Antibody Fv variants against a PDZ domain of human Disks large homolog 1

Target PDZ domain: EITLERGNSGLGFSIAGGTDNPHIGDDSSIFITKIITGGAAAQDGRLRVNDCILRVNEVDVRDVTHSKAVEALKEAGSIVRLYVKRR

Starting Fv, heavy (VH) and light (VL) chains: VH: QVQLVQSGAEVKKPGSSVKVSCKASGYTFTSDYMSWVRQAPGQGLEWIGGILTDNGITNYNAKFQGRVTITVDKSTTTAYMELSSLRSEDTAVYFCAREDQTFEGDAMDVWGQGTTVTVSS VL: DIQMTQSPSSLSASVGDRVTITCKASQSIIHHLAWYQQKPGKAPKFLIYAASKRGSGVPDRFSGSGSGTDFTLTISSLQPEDFATYFCQQDIDGPLTFGQGTKLEIK

Predicted structure:
Amino acid sequence: EITLERGNSGLGFSIAGGTDNPHIGDDSSIFITKIITGGAAAQDGRLRVNDCILRVNEVDVRDVTHSKAVEALKEAGSIVRLYVKRR
Amino acid sequence: QVQLVQSGAEVKKPGSSVKVSCKASGYTFTSDYMSWVRQAPGQGLEWIGGILTDNGITNYNAKFQGRVTITVDKSTTTAYMELSSLRSEDTAVYFCAREDQTFEGDAMDVWGQGTTVTVSS
Amino acid sequence: DIQMTQSPSSLSASVGDRVTITCKASQSIIHHLAWYQQKPGKAPKFLIYAASKRGSGVPDRFSGSGSGTDFTLTISSLQPEDFATYFCQQDIDGPLTFGQGTKLEIK
């Protein structure tokens, strides 16, 4: 579990995946593709590229479309709790 | 309504410095990443570096490390790029560009009009 | 550094043609690929992000595809205003890098 505080510049990471956007084989997981230098995720230091996001606050993103995961991240407010699994 | 307006053209001698401004309007200035990109005459695009406008943390292309300084002034919503020790090969059009964070990629969705910098003896 | 190689360097086409431009990355960039259009004397104009997603106000005739290392920009029915130079750009890792450009000319 990682808790990030959204600054004015957002959370500072990008994602890929989703049920409509599988990346590795049939894996539809939402995973981190980029961590922006100086952003909230980079300053926290725990999140890594290729980590899988399982949940955003109270929203389960294990089996959702890509756009649903993006929506969950955008609507999560200023304090964002990420439940991640490392590969 | 989002707009980036850059300072005017500059003619410089080798060995001098240039400081280009980029005034932002129509959005929350501290919400995005600002990049600087240049284009020499007849050439492609080259990323110089960028800055998170909220916290001032910079990231530079190693090619320019030591010669470039990127800063912001939050009170005037203006970004600056200063390039020192100018050479003739620094002659180019310099652009500022906003990168909007989308969780899917960080494309440069708004560009300034460009500032022509000519370095000649 | 990640190199971006565009193909072809230039091409000639007529209004109404379907045009395809490719971009290859020297290593996987997943979907972190953008396309820009630039007319002479102007700043680049944003077209495509995340390999396939159109920016606001970008006509439907522009589409992007690809992932990993191989990417394509397609213009399905070329219009007079589409004659320009097109650049791809990776945004996954610093330094951010652009392809060398593809100049699309009137036949």
């Amino acid at each position: 579990e990682i808790t990030l505080e959204r600054g004015n510049s957002g959370l500072g990471f990008s994602i890929a995946g989703g049920t409509d956007n599988p990346h590795i084989g049939d894996d539809s997981s939402i995973f981190i593709t980029k961590i922006i230098t100086g952003g909230a995720a980079a300053q926290d230091g725990r999140l890594r590229v290729n980590d899988c996001i399982l949940r955003v606050n109270e929203v389960d993103v294990r089996d959702v479309t890509h756009s649903k995961a993006v929506e969950a991240l955008k609507e999560a407010g200023s304090i964002v709790r990420l439940y991640v699994k490392r590969r | 309504q989002v707009q980036l307006v850059q300072s005017g053209a500059e003619v410089k001698k080798p060995g001098s410095s240039v400081k280009v401004s980029c005034k932002a309007s129509g959005y929350t200035f501290t919400s995005d990443y600002m990049s600087w990109v240049r284009q020499a005459p007849g050439q492609g695009l080259e990323w110089i570096g960028g800055i998170l406008t909220d916290n001032g943390i910079t990231n530079y292309n190693a090619k320019f490390q030591g010669r470039v300084t990127i800063t912001v002034d939050k009170s005037t919503t203006t970004a600056y790029m200063e390039l020192s020790s100018l050479r003739s090969e620094d002659t180019a059009v310099y652009f500022c560009a906003r990168e909007d964070q989308t969780f899917e990629g960080d494309a440069m969705d708004v560009w300034g009009q460009g500032t022509t910098v000519t370095v000649s003896s | 550094d990640i190199q971006m190689t565009q193909s072809p360097s230039s091409l000639s086409a007529s209004v109404g043609d379907r045009v395809t431009i490719t971009c290859k990355a020297s290593q996987s960039i997943i979907h972190h690929l953008a396309w820009y259009q630039q007319k002479p004397g102007k700043a680049p104009k944003f077209l495509i992000y995340a390999a396939s997603k159109r920016g606001s106000g970008v006509p439907d005739r522009f589409s992007g595809s690809g992932s990993g290392t191989d990417f394509t920009l397609t213009i399905s029915s070329l219009q007079p205003e589409d004659f320009a130079t097109y650049f791809c750009q990776q945004d996954i890792d610093g330094p951010l890098t652009f392809g060398q450009g593809t100049k699309l000319e009137i036949k």

The site spanned target strand residues Phe13 to Ala16, Phe31, Thr33 and Lys34, the helix face from His66 to Lys74, and loops around Asn8 and Gly38. In the starting design, heavy Phe103 of CDR-H3 lay among target Leu11, Phe13, Val70, Leu73 and Lys74, with its backbone hydrogen-bonded to that of target Ile15. CDR-H2 met the loops, while CDR-L1 covered the strands.

Antibody residues are marked heavy or light and are numbered sequentially along each chain, not by an antibody scheme. All structures and all shifts in binding came from computation, and none was checked by experiment. Each trial was built on and compared with the baseline, the best design up to that point.

Trial 1. Glycine in place of heavy Leu52, in CDR-H2, left predicted binding about the same. The leucine had rested against target Gly38, whereas glycine made no lasting contact. Elsewhere, light Asp91 gained a salt bridge to target Lys34 and light His32 lost its packing against target Thr33. The leucine's contact was probably either minor or offset by these shifts. The starting design remained the baseline.

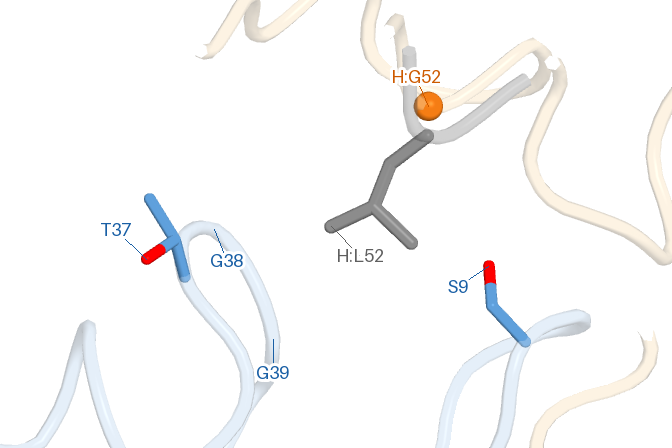
Glycine in place of heavy Leu52 near target Ser9, Thr37, Gly38 and Gly39, with the old residue gray, the new one orange and the target residues blue. Here and below, any dashes link polar atoms that lie close in one sampled model; only those that persist from model to model count as bonds in the text.

Trial 2. Lysine in place of heavy Gln101, leucine in place of heavy Asp106 and leucine in place of light Ile92 together made little difference to computed binding. In CDR-H3, Gln101 had hydrogen-bonded to the backbone of target Phe13 and touched target Ile36, while the lysine lay against target Ser9 and Gly10. Heavy Leu106 gave up the salt bridge to target Lys34, and light Leu92, in CDR-L3, sat more firmly on target Thr33. Gains and losses may have cancelled, and the set was not kept.

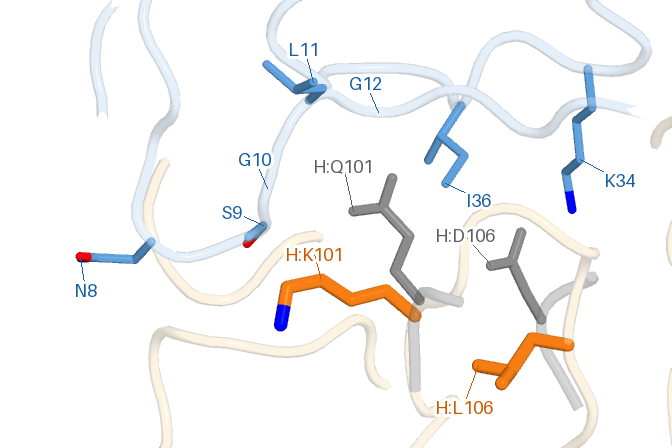
Lysine in place of heavy Gln101 and leucine in place of heavy Asp106, with target Asn8 to Gly12, Lys34 and Ile36.

Trial 3. With tryptophan in place of heavy Thr102, in CDR-H3, the modelled interaction was essentially unchanged. Threonine had made no stable contact, and the much larger ring only grazed target Ser14, so it probably buried little surface. Heavy Phe103 gained packing against target Ile15, while heavy Glu104 lost it against target Val70. The mutation was dropped.

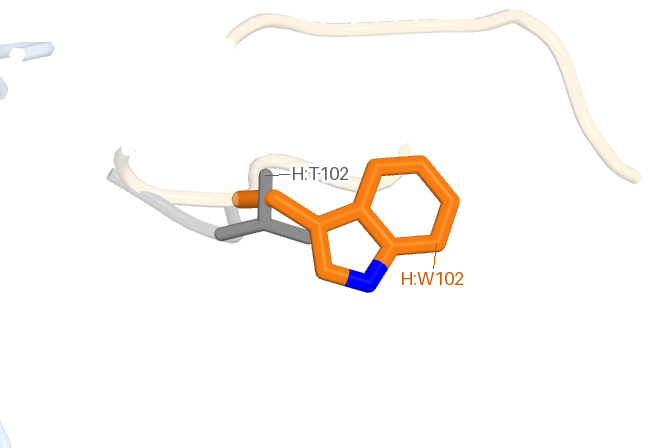
Tryptophan in place of heavy Thr102, with no target residue near enough to be drawn.

Trial 4. Glutamate in place of light Ile30, in CDR-L1, was predicted to impair binding severely. The isoleucine had packed against target Phe31 and Thr33. The variant could not be placed reliably on the target, so its contacts were unknown. A likely explanation is that a carboxylate, which is costly to remove from water, suited this partly aromatic patch poorly. Isoleucine was retained.

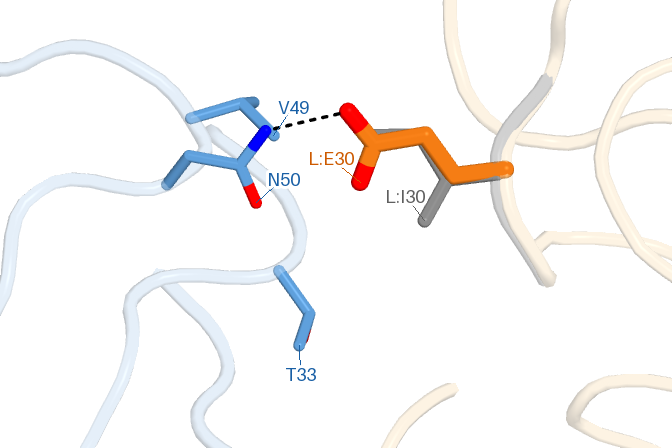
Glutamate in place of light Ile30, with the old binder laid onto the new pose and target Thr33, Val49 and Asn50 drawn.

Trial 5. Asparagine in place of heavy Ile57, in CDR-H2, made predicted binding weaker. Like the isoleucine, it lay against target Gly38, and it added a hydrogen bond to that residue's backbone. However, packing was lost between heavy Gln101 and target Ile36, and between light His32 and target Thr33. An amide bonds readily to water as well, so the new bond may have been worth less than the nonpolar contact. The baseline stood.

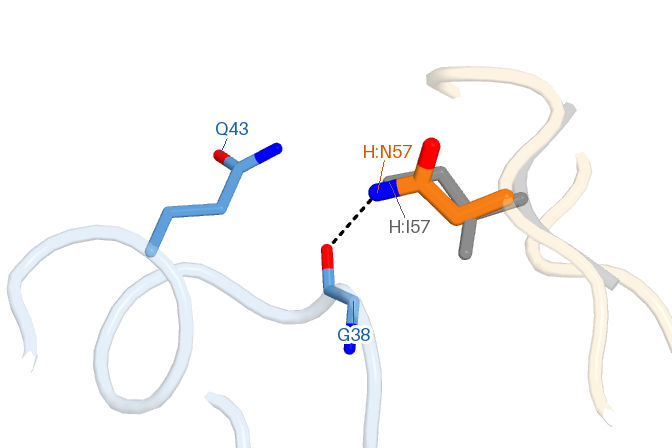
Asparagine in place of heavy Ile57, with target Gly38 and Gln43.

Trial 6. Histidine in place of heavy Ile57, lysine in place of light His31 and serine in place of light His32 sent computed binding sharply down. Previously, heavy Ile57 had touched target Gly38, light His31 had touched target Ala16, and light His32 had packed against target Thr33 and Lys34 while hydrogen-bonding to the threonine. No dependable model of the new complex emerged. Disturbing CDR-H2 and CDR-L1 together may have removed too much support, but no single mutation could be blamed. All were discarded.

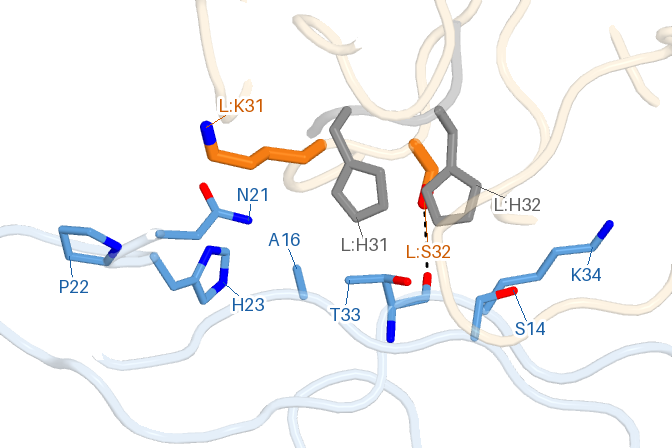
Serine in place of light His32 and lysine in place of light His31, with target Ser14, Ala16, Asn21 to His23, Thr33 and Lys34.

Trial 7. Alanine in place of heavy Thr58, leucine in place of heavy Met108 and phenylalanine in place of light His31 were together expected neither to help nor to hurt. The heavy positions, in CDR-H2 and CDR-H3, had no persistent target contact before or after, and the phenylalanine met target Ala16 as histidine had. Heavy Ser31, Asp32 and Asp54 gained contacts with target Asn8 or Ser9, while heavy Gln101 and Glu104 lost packing against target Ile36 and His66, respectively. The baseline did not change.

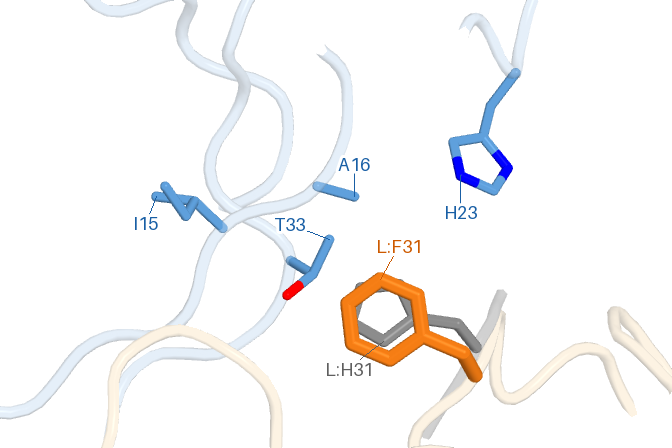
Phenylalanine in place of light His31, with target Ile15, Ala16, His23 and Thr33.

Trial 8. Tyrosine in place of heavy Asp32, in CDR-H1, was predicted to improve binding. Both residues only brushed target Ser9, so the contacts did not explain the gain. Exchanging a charge for an aromatic ring may have affected the antibody loop itself. This variant became the baseline.

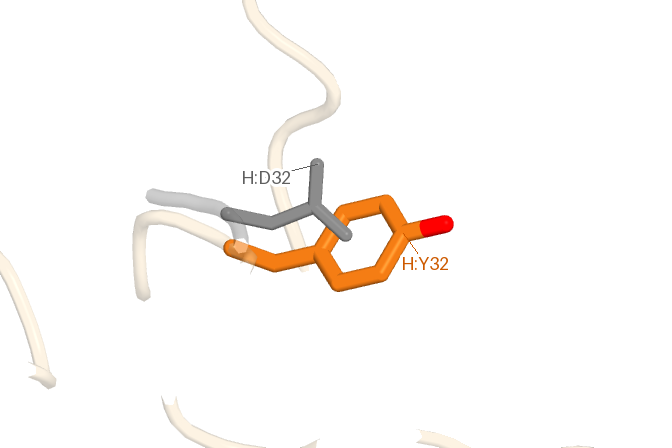
Tyrosine in place of heavy Asp32, with no target residue close enough to appear.

Trial 9. With glutamine in place of heavy Ser31, glutamine in place of heavy Asp106 and tyrosine in place of light Ile92, the modelled interaction got weaker. Heavy position 31, in CDR-H1, lost its faint contact with target Asn8 and Ser9. Heavy Gln106 replaced the salt bridge to target Lys34 with a hydrogen bond and reached target Ile36, and light Tyr92 lay against target Thr33. Heavy Tyr33 and Ile57 gained contacts, but heavy Leu52, heavy Asp54 and light His32 lost packing. The cause could not be assigned to one mutation, and none was kept.

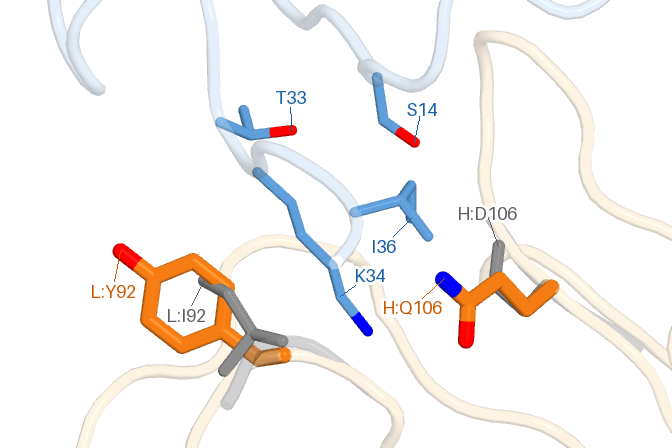
Glutamine in place of heavy Asp106 and tyrosine in place of light Ile92, with target Ser14, Thr33, Lys34 and Ile36.

Trial 10. Lysine in place of light His31, this time alone, left computed binding about level. The side chain left target Ala16 and just reached target Asn21, while heavy Asp54 gained a hydrogen bond to the backbone of target Asn8. This tolerance suggested that lysine alone did not account for the result of trial 6, although the baselines differed. Histidine stayed.

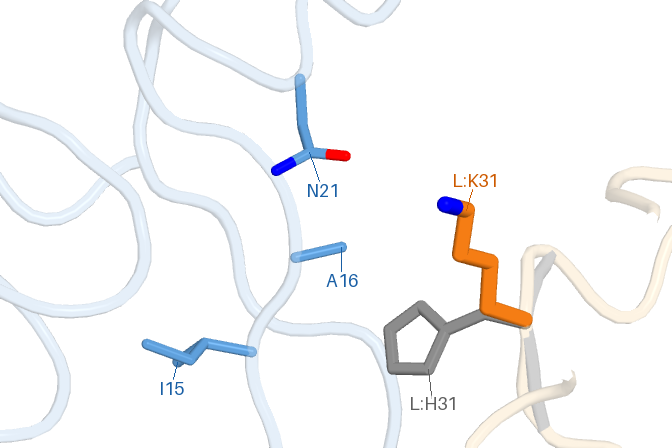
Lysine in place of light His31, with target Ile15, Ala16 and Asn21.

Trial 11. Phenylalanine in place of light His31, also alone, was expected to hurt binding. The ring kept the contact with target Ala16 and added target Thr33, and heavy Thr30 and Asp54 gained hydrogen bonds to target Asn8. However, heavy Glu104 lost a hydrogen bond to target His66. That loss may have mattered, but the neutral result of trial 7 suggested that phenylalanine's effect depended on the surrounding sequence. It was not adopted.

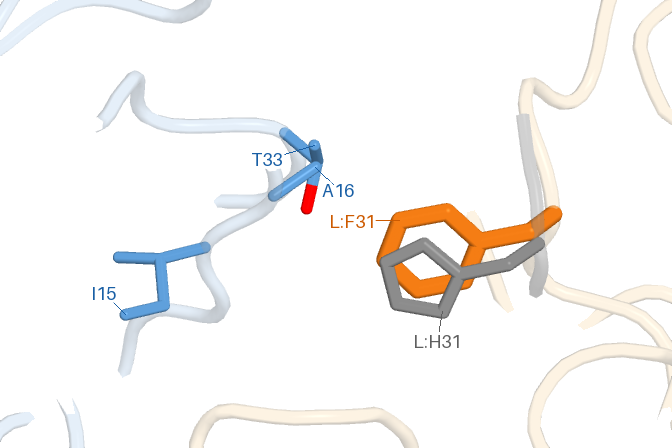
Phenylalanine in place of light His31, with target Ile15, Ala16 and Thr33.

Trial 12. With leucine in place of heavy Asp106 as the only mutation, computed binding went up. The salt bridge to target Lys34 gave way to a marginal contact, and heavy Gln101 now hydrogen-bonded to that lysine. Heavy Tyr33 gained packing against target Ile36 and a hydrogen bond to the backbone of target Thr37, while heavy Leu52 loosened from target Gly38. The benefit may have come from these neighbours resettling. Removing the aspartate had brought no net gain in trials 2 and 9, where other mutations accompanied it. Leucine was carried forward.

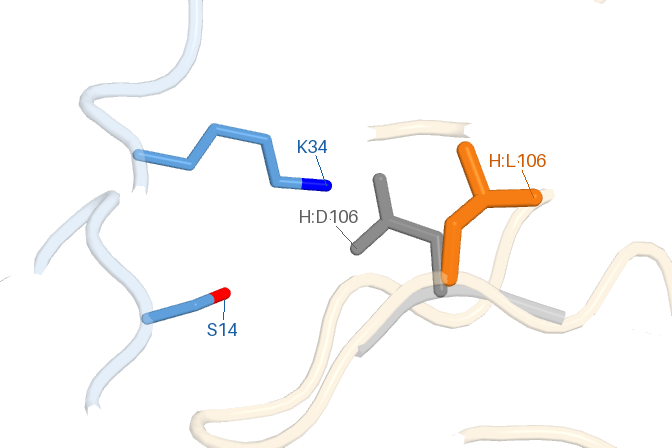
Leucine in place of heavy Asp106, with target Ser14 and Lys34.

Trial 13. Alanine in place of heavy Leu52, aspartate in place of light Gly94 and tyrosine in place of light Leu96 made predicted binding slightly stronger. The small alanine settled against target Gly38, which the leucine had by then only skimmed. In CDR-L3, where neither old residue had held a contact, Asp94 grazed target Thr37 and Tyr96 packed against target Lys34. Heavy Tyr33 and Ile57 reached target Ser9 and Gln43, respectively, but heavy Tyr33 lost its bond to target Thr37 and heavy Asp54 left target Asn8. The contributions were not separable, and all three mutations entered the baseline.

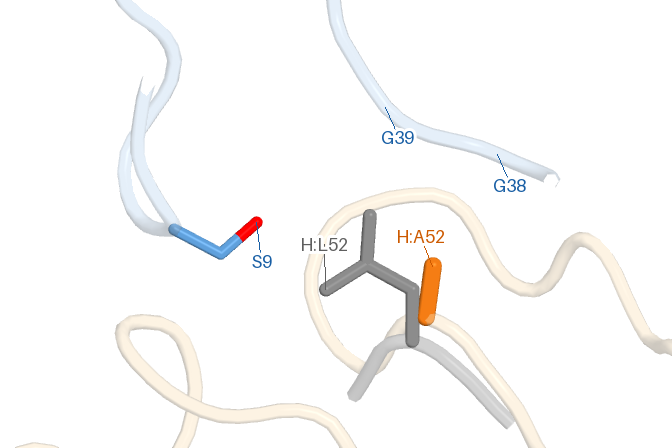
Alanine in place of heavy Leu52, with target Ser9, Gly38 and Gly39.

Trial 14. Glutamine in place of light Tyr96 scarcely altered the modelled interaction. The ring's packing against target Lys34 disappeared, as did the hydrogen bond from heavy Gln101 to that lysine. Heavy Tyr33 left target Ser9 and moved its hydrogen bonding from the backbone of target Gly39 to those of target Thr37 and Gly38. The light tyrosine therefore seemed dispensable, but it remained in the baseline.

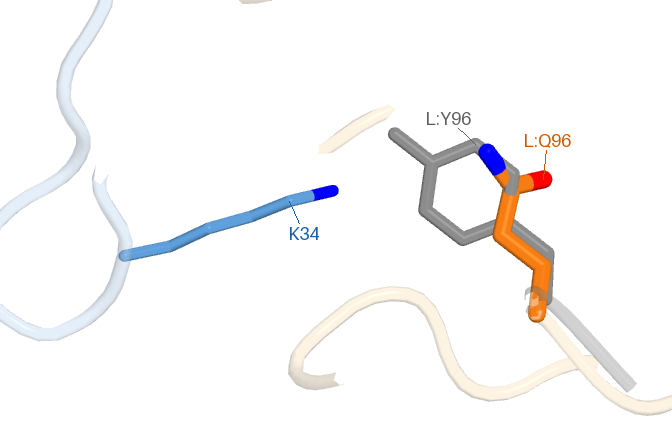
Glutamine in place of light Tyr96, with target Lys34.

Trial 15. Histidine in place of heavy Glu104, in CDR-H3, was predicted to impair binding slightly. It preserved the hydrogen bond to target His66 and the contact with target Val70, but no longer packed against His66. New contacts from heavy Thr30, Tyr33 and Asp54 to the target loops apparently did not compensate. A flexible acidic side chain may suit the target histidine better than another imidazole does. Glutamate was kept.

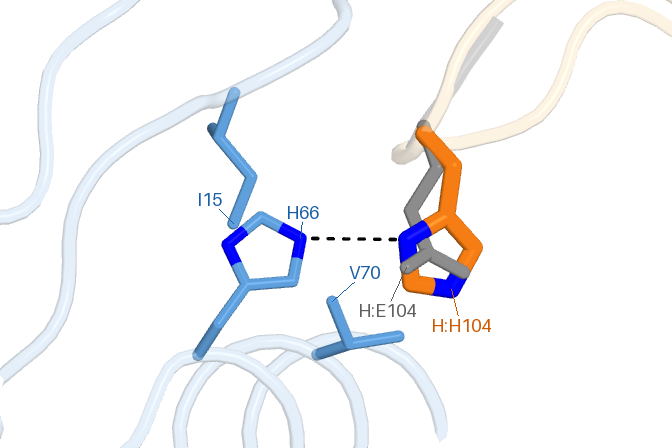
Histidine in place of heavy Glu104, with target Ile15, His66 and Val70.

The best design overall came from trial 13. It carried heavy Tyr32, Ala52 and Leu106 with light Asp94 and Tyr96. Its predicted binding was far stronger than that of the start, and its interface was modelled with moderate confidence.

Final design: VH: QVQLVQSGAEVKKPGSSVKVSCKASGYTFTSYYMSWVRQAPGQGLEWIGGIATDNGITNYNAKFQGRVTITVDKSTTTAYMELSSLRSEDTAVYFCAREDQTFEGLAMDVWGQGTTVTVSS VL: DIQMTQSPSSLSASVGDRVTITCKASQSIIHHLAWYQQKPGKAPKFLIYAASKRGSGVPDRFSGSGSGTDFTLTISSLQPEDFATYFCQQDIDDPYTFGQGTKLEIK

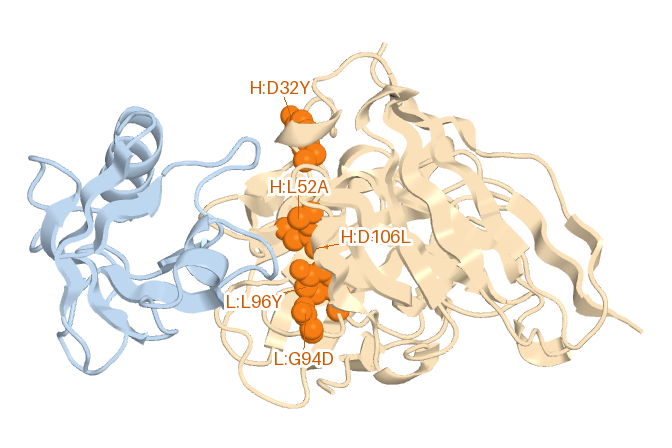
The whole final complex, with the target pale blue, the binder pale orange and the side chains that differ from the start as orange spheres.

Taken together, the predictions favored a binder with an aromatic residue at heavy 103, lodged among target Leu11, Phe13, Leu73 and Lys74, although that position was never varied. Beside it they slightly preferred glutamate to histidine at heavy 104, facing target His66. They favored nonpolar side chains at light 30, against target Phe31 and Thr33, and at heavy 57, against target Gly38. Light His32 and Asp91 held target Thr33 and Lys34 between them, though neither was tested alone. Tyrosine at heavy 32 and leucine at heavy 106 each outranked aspartate despite little direct contact, while heavy 52 tolerated small residues and light 96 did not need a ring. The predictions argued most strongly against glutamate at light 30 and against the combined replacement of heavy Ile57, light His31 and light His32. They also disfavored asparagine at heavy 57 and, as a lone mutation, phenylalanine at light 31, even though both added contacts.